# A nanobody against a DUF309 domain-containing protein

The target is a DUF309 domain-containing protein from Rhodobacterales: MPALIYPDYAYVPGRTPRHPESLFEALRKSVGADGIPERLMETPAWIAGLSYLEEGFFWEAHEVLEPVWVALAPGSDERELVQALIQLANACLKREMGRPQAVLRICEKTRAHLNSIRVARVMGQSLSDLQETVQALENQAHRDMPNWQENAK

The starting nanobody, numbered sequentially along its chain: QVQLQESGGGLVQAGGSLRLSCAASGNLFFLSDAGWYRQAPGKERELVAGIDIDERTNYADSVKGRFTISRDNAKNTVYLQMNSLKPEDTAVYYCAVKKKSILRAGSSYEYWGQGTQVTVSS

Here is the predicted structure of the unmutated complex.
Amino acid sequence: MPALIYPDYAYVPGRTPRHPESLFEALRKSVGADGIPERLMETPAWIAGLSYLEEGFFWEAHEVLEPVWVALAPGSDERELVQALIQLANACLKREMGRPQAVLRICEKTRAHLNSIRVARVMGQSLSDLQETVQALENQAHRDMPNWQENAK
Amino acid sequence: QVQLQESGGGLVQAGGSLRLSCAASGNLFFLSDAGWYRQAPGKERELVAGIDIDERTNYADSVKGRFTISRDNAKNTVYLQMNSLKPEDTAVYYCAVKKKSILRAGSSYEYWGQGTQVTVSS
């Protein structure tokens, strides 16, 4: 298998330069009109999106997962799952930007998407594992909140 | 994947100080636990200091009060400040990072640096 290509850095608004618009075009175009989840799971966009998320390329994960989300049927568990993955990437990005209140809001939305799914596993992803990750991120965001509430009691 | 590069080792007189750095590649540090380990010749590798994602720290009894572990998540770097060094601190020091999986809760990936030599002369 060819090695997965990563950009030289993960884009974090306000901290890094923006990537060229064309950088992810080939990955995004790897998603055809076929909305069959098993085929979508074989696309470079899906494979890269999961790897980018695991490796801390959160904005990039959003970019390549978006066409996967678009291709999935509205109302399907698969589309809800990919929406949740995109929101998880967004929450992680806001954490990198030092925005803990935004992290909390996005985690709430992510949990709502995950809770709407009636099965334990969708497109190879465990719902309970994702819910645990959302909870851990939420716990860290509470720790990152400004400390004046404790001092001002 | 994650690559770890230690720096800051060397030769120092007893009572002196050194600061070790471990730079991690990639933007994966915020969901990781990190630590410094050391191994002297003929001895087992031992944990020196650990720091978790919440910045809680733990230390080996032999270094408590002399060594301080810290992290800078923006720079993907872990530090070990070593004060009041003793000849017994002579060892190869290894950085280790345990990255927690975002997709598979409870799973982690472990990465090790190549080590940096610290030699404390009397």

All structures and outcomes here are computed rather than measured, and real binding may differ.

## The tip of CDR3

The first step pairs S101H with L103Y, and predicted affinity falls sharply. In the starting binder, S101 hydrogen-bonds to target E54, while L103 rests against target L50 and E54 and bonds to E54 through its backbone. The variant cannot be placed reliably. Two rings may crowd this spot, though their effects cannot be separated. The starting design remains the current lead.

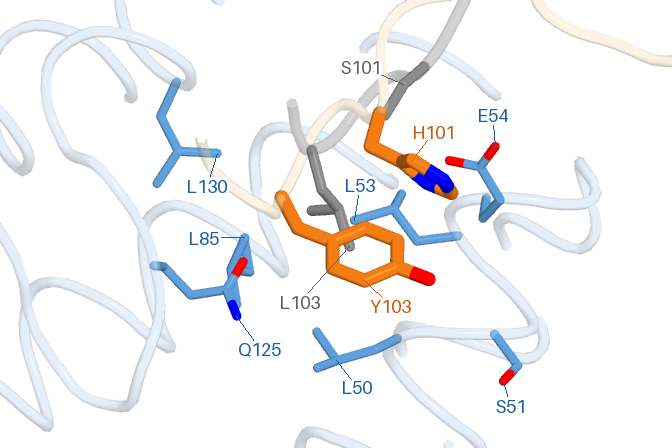
S101H and L103Y near target L50, L53 and E54, with old side chains in gray, new ones in orange and target residues in blue. Each close-up shows one of several predicted models, with close polar atoms joined by dashes; a bond that most other predictions lack is treated as absent in the text.

With S101D, the modelled grip loosens drastically. Serine's hydroxyl can donate a hydrogen bond to target E54, whereas aspartate would bring one negative charge up to another. That repulsion probably explains why no dependable pose emerges.

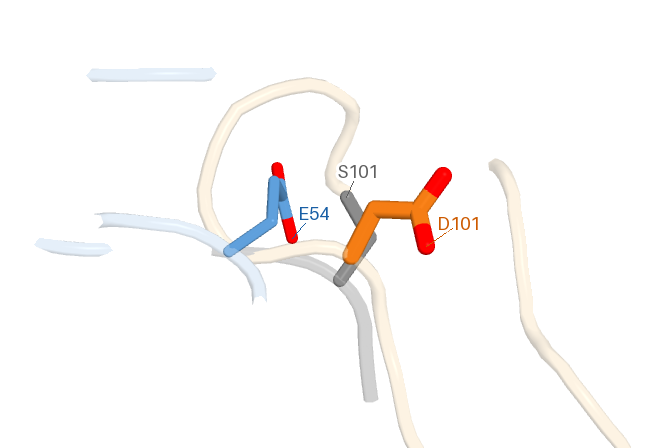
S101D beside target E54.

L103E looks set to hurt binding badly. Again no clear binding mode appears, plausibly because a carboxylate is a poor partner for both of leucine's target neighbours, the nonpolar L50 and the acidic E54.

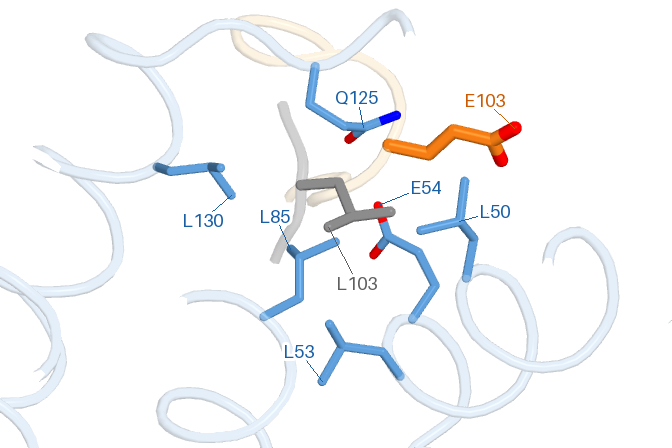
L103E near target L50, L53 and E54, with the variant laid onto the earlier design's pose.

Combining L28F in CDR1 with S101P lowers predicted affinity. The binder's residue 28 moves from target E55 to F58 and C92, and proline, with no hydroxyl, only grazes target E54. Binder I102 loses target L88, and binder A105 leaves target D129 and E132. New contacts, including a hydrogen bond from binder N73 to target Q140, apparently do not compensate.

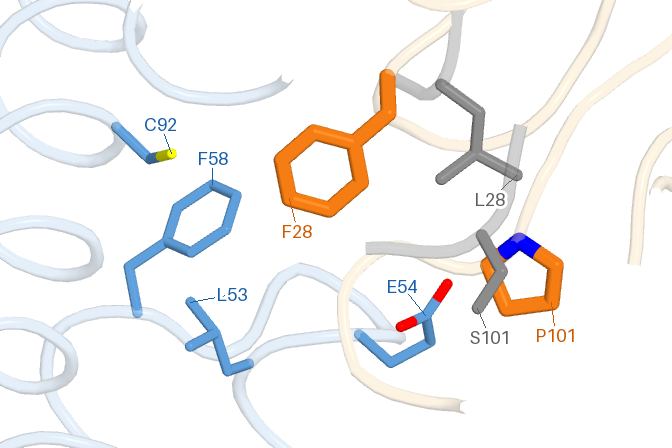
L28F and S101P with target L53, E54, F58 and C92, the old binder laid onto the new pose.

The computed grip of the I102S variant is far looser. Binder I102 nestles among target L53, F58 and L88, with backbone hydrogen bonds to target E54 and T133. Serine is probably too small and polar for this hydrophobic pocket, and the binder finds no settled position.

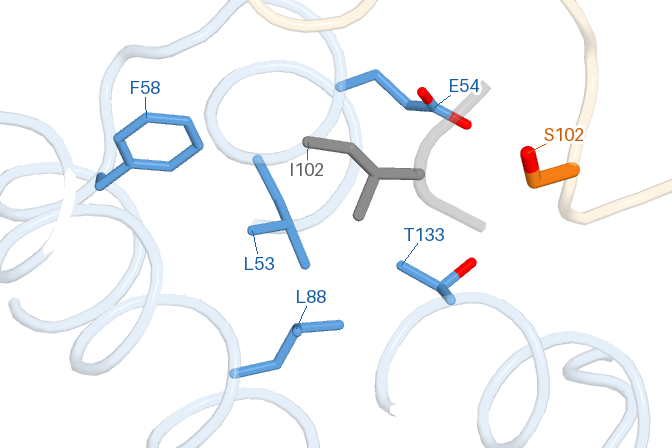
I102S among target L53, F58 and L88, with the variant laid onto the earlier design's pose.

I102R is also expected to hurt binding severely. Arginine has bulk to spare, but it would push a charge into the same nonpolar pocket. The pose becomes uncertain, suggesting that size alone is not enough.

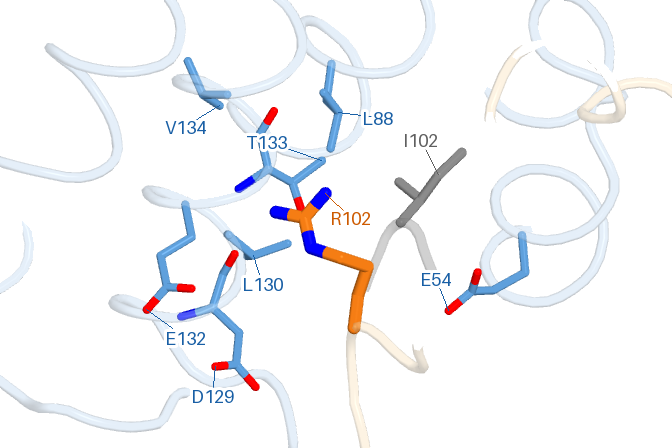
I102R near target L88, L130 and T133, with the variant laid onto the earlier design's pose.

Together, N27S and I102Y reduce predicted affinity. Binder N27 hydrogen-bonds to the backbone of target G56, which serine only brushes. The tyrosine keeps target L53 but trades F58 and L88 for L50 and L130, and its backbone bonds to target Q125 in place of T133. The binder shifts, pulling its A105 off target D129 and E132. Either mutation could be responsible, and the starting design is still the current lead.

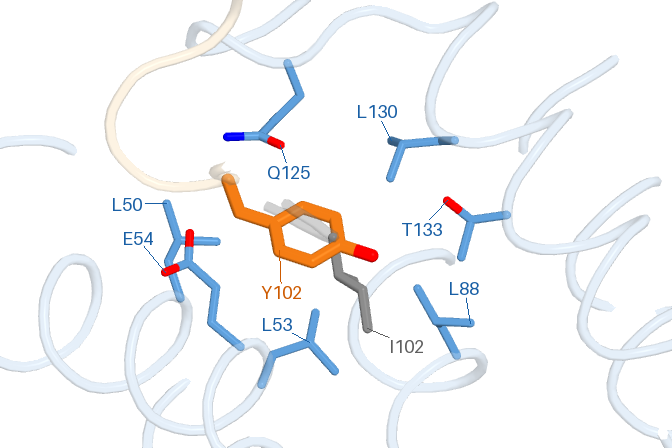
I102Y among target L50, L53, E54 and L130, with the old binder laid onto the new pose.

## The base of CDR3, CDR1 and CDR2

With K99R in CDR3, the modelled grip tightens. The lysine forms a salt bridge with target E55. Arginine instead pairs with target E54 and hydrogen-bonds to its backbone, while binder N27 gains contact with target E96. The broad guanidinium group may be better able to engage side chain and backbone together. This variant becomes the current lead.

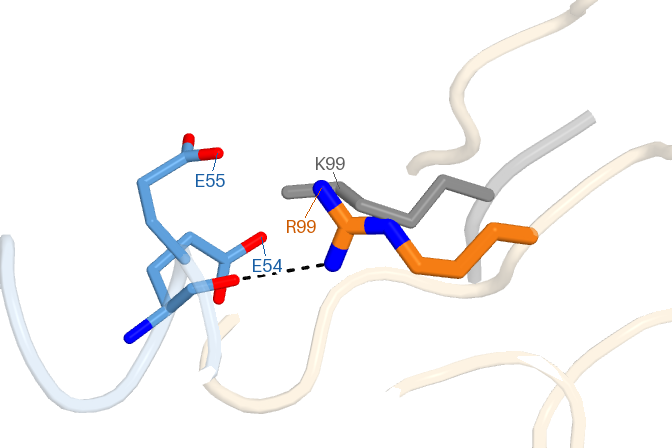
K99R beside target E54 and E55.

L28T appears binding-neutral in the prediction. Leucine lies against target E55 and G56, whereas threonine makes no lasting contact. The pose adjusts: binder N27 moves to target E55, binder F29 meets target F58, and binder F30 leaves target R95. Gains and losses seem to cancel, and the current lead keeps its leucine.

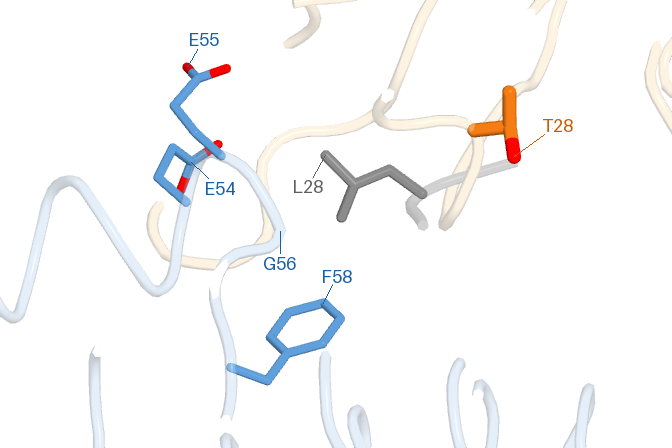
L28T near target E54, E55, G56 and F58.

I53S in CDR2, together with R104N in CDR3, leaves predicted affinity about unchanged. The backbone hydrogen bonds from binder residue 53 to target R143 and from binder F30 to target Q140 disappear. Residue 104 only skims target D129 either way. Both positions look peripheral, and neither mutation is kept.

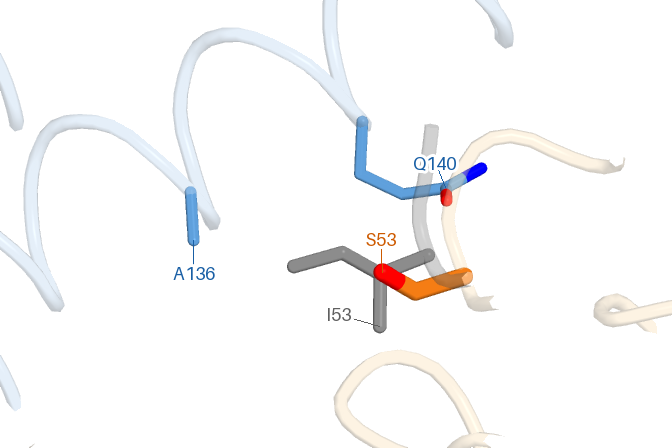
I53S near target A136 and Q140.

The computed grip of the F30E variant is tighter. The CDR1 phenylalanine lies against target R95, L137 and Q140. Glutamate stays against R95 and hydrogen-bonds to Q140, though it sits close to the like-charged target E96. The binder shifts, giving up CDR2's links to target R143 while its framework V2 reaches target E55 and F57. The gain may owe more to this reseating than to the charge. F30E joins the current lead.

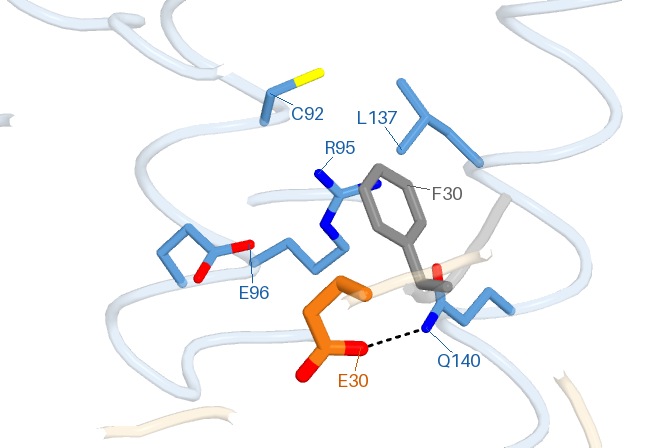
F30E among target R95, E96, L137 and Q140.

## CDR3 and CDR1 along the target's charged patches

R99N with L103K is expected to hurt binding greatly. In the current lead, R99 hydrogen-bonds to the backbone of target E54 and lies near the like-charged target R95. Asparagine has less reach, and lysine puts a charge where leucine meets target L50. No trustworthy pose results, and either mutation could be the cause.

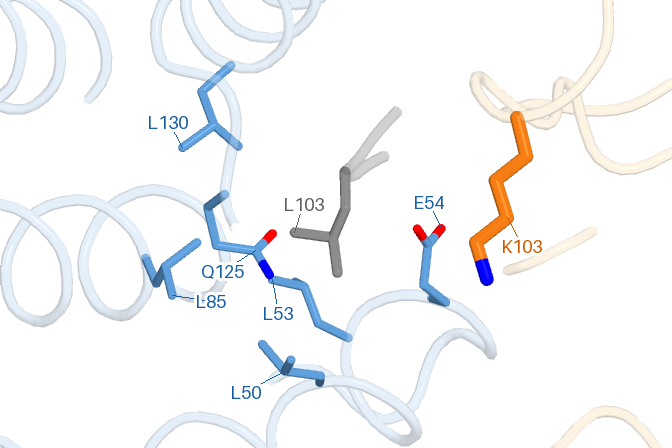
L103K near target L50, L53 and E54, with the variant laid onto the earlier design's pose.

L31G in CDR1, with Y111F in CDR3, raises predicted affinity. Glycine gives up leucine's contacts with target R95 and Q140, while phenylalanine rests on target E55 just as tyrosine does. Binder E30 also comes near the acidic target D144. These contacts do not explain the gain, and neither mutation is tested alone. Both enter the current lead.

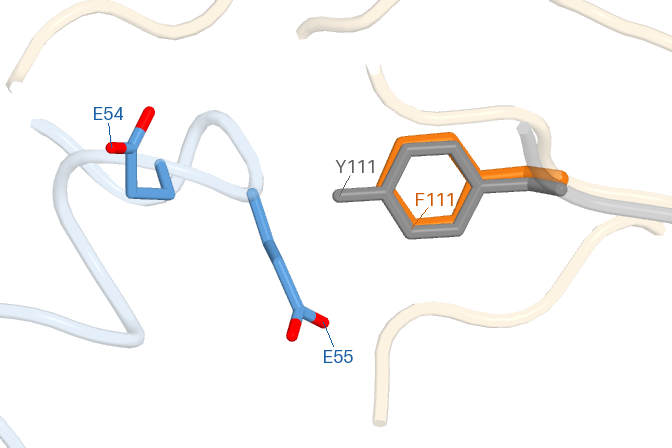
Y111F beside target E54 and E55.

With A105P, the modelled grip neither tightens nor loosens. Proline sits against target D129 and E132 as alanine does, so this part of CDR3 seems to tolerate a stiffer backbone. The current lead keeps alanine.

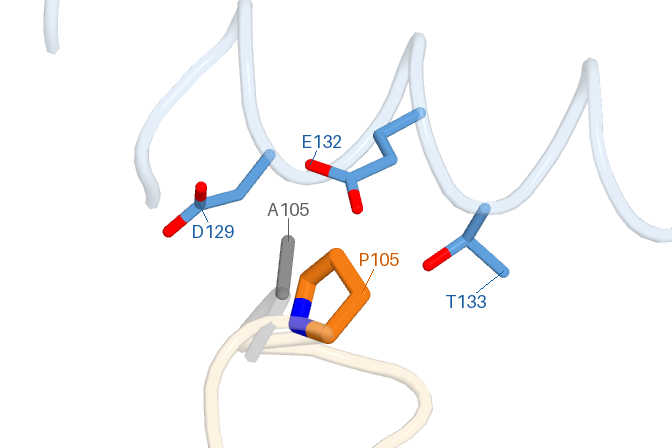
A105P near target D129, E132 and T133.

R99P with Y109R looks set to damage binding heavily. Proline cannot reproduce arginine's hydrogen bond to the backbone of target E54 and may distort CDR3. Residue 109 loses the ring that leans on that same glutamate. The binder cannot be placed with any certainty, and the blame cannot be divided.

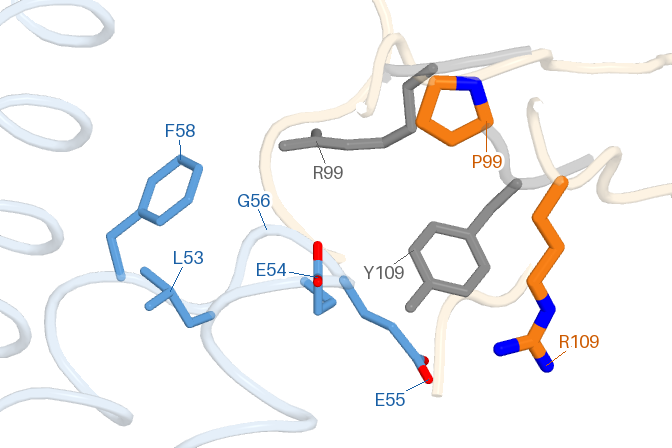
R99P and Y109R near target E54, E55 and G56, with the variant laid onto the earlier design's pose.

Pairing E30I with A105P increases predicted affinity. Isoleucine gives up the hydrogen bond to target Q140 but lies against target R95 and E96, and it removes a negative charge near target D144. Proline again contacts target D129 and E132. Since A105P alone is neutral on the same background, E30I probably supplies the gain. Both are carried into the current lead.

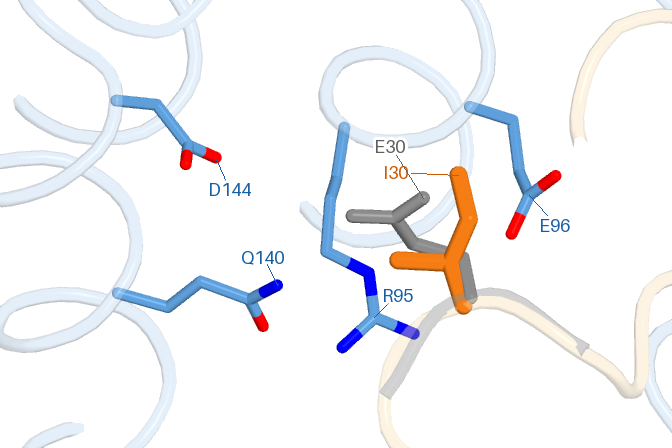
E30I among target R95, E96, Q140 and D144.

The computed grip of the L103W variant loosens drastically. Tryptophan is hydrophobic, but probably too large for leucine's place against target L50 and E54, and no convincing pose is found. The current lead keeps L103.

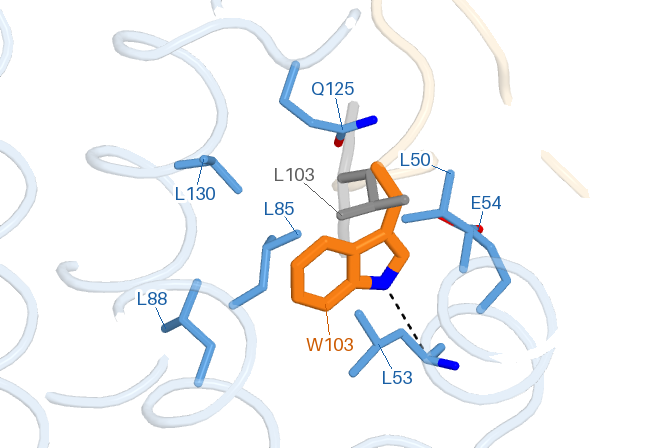
L103W near target L50, L53, E54 and L88, with the variant laid onto the earlier design's pose.

## The whole interface

The best design overall carries F30I, L31G, K99R, A105P and Y111F. It is predicted to bind far better than the start, with a confidently modelled interface.

Its sequence is: QVQLQESGGGLVQAGGSLRLSCAASGNLFIGSDAGWYRQAPGKERELVAGIDIDERTNYADSVKGRFTISRDNAKNTVYLQMNSLKPEDTAVYYCAVKRKSILRPGSSYEFWGQGTQVTVSS

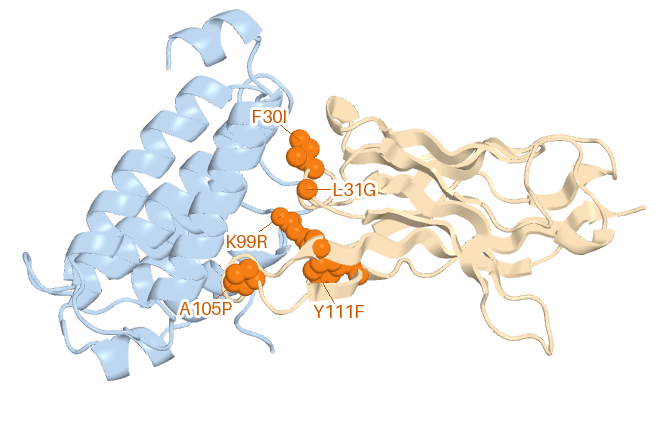
The final complex, with the target pale blue, the binder pale orange and side chains that differ from the start as orange spheres.

The predictions favor a precisely fitted CDR3 tip. Binder position 101 suits a small hydrogen-bond donor, serine, facing target E54. Position 102 suits isoleucine in the pocket of target L53, F58 and L88, and position 103 suits leucine against target L50. The backbones of both residues also bond to target E54. Every variant that alters these three positions is predicted to bind more weakly. The clearest things to avoid are an acid at 101 or 103, a small polar or positively charged residue at 102, and a bulky ring at 103.

Around that core, the predictions prefer arginine to lysine at binder position 99, although its bonds to target E54 do not persist in the final model. At position 30, glutamate improves on phenylalanine and isoleucine appears better still, suggesting a medium-sized, uncharged side chain against target R95 and E96. G31 and F111 are supported only as a pair.

Binder N27 bonds to the backbone of target G56, Y109 leans on target E54, and V2, L28 and F111 gather around target E55, though the individual worth of most of these contacts is untested. Positions 28, 53, 104 and 105 tolerate at least some change, so the predictions favor exploring there while leaving S101, I102 and L103 intact.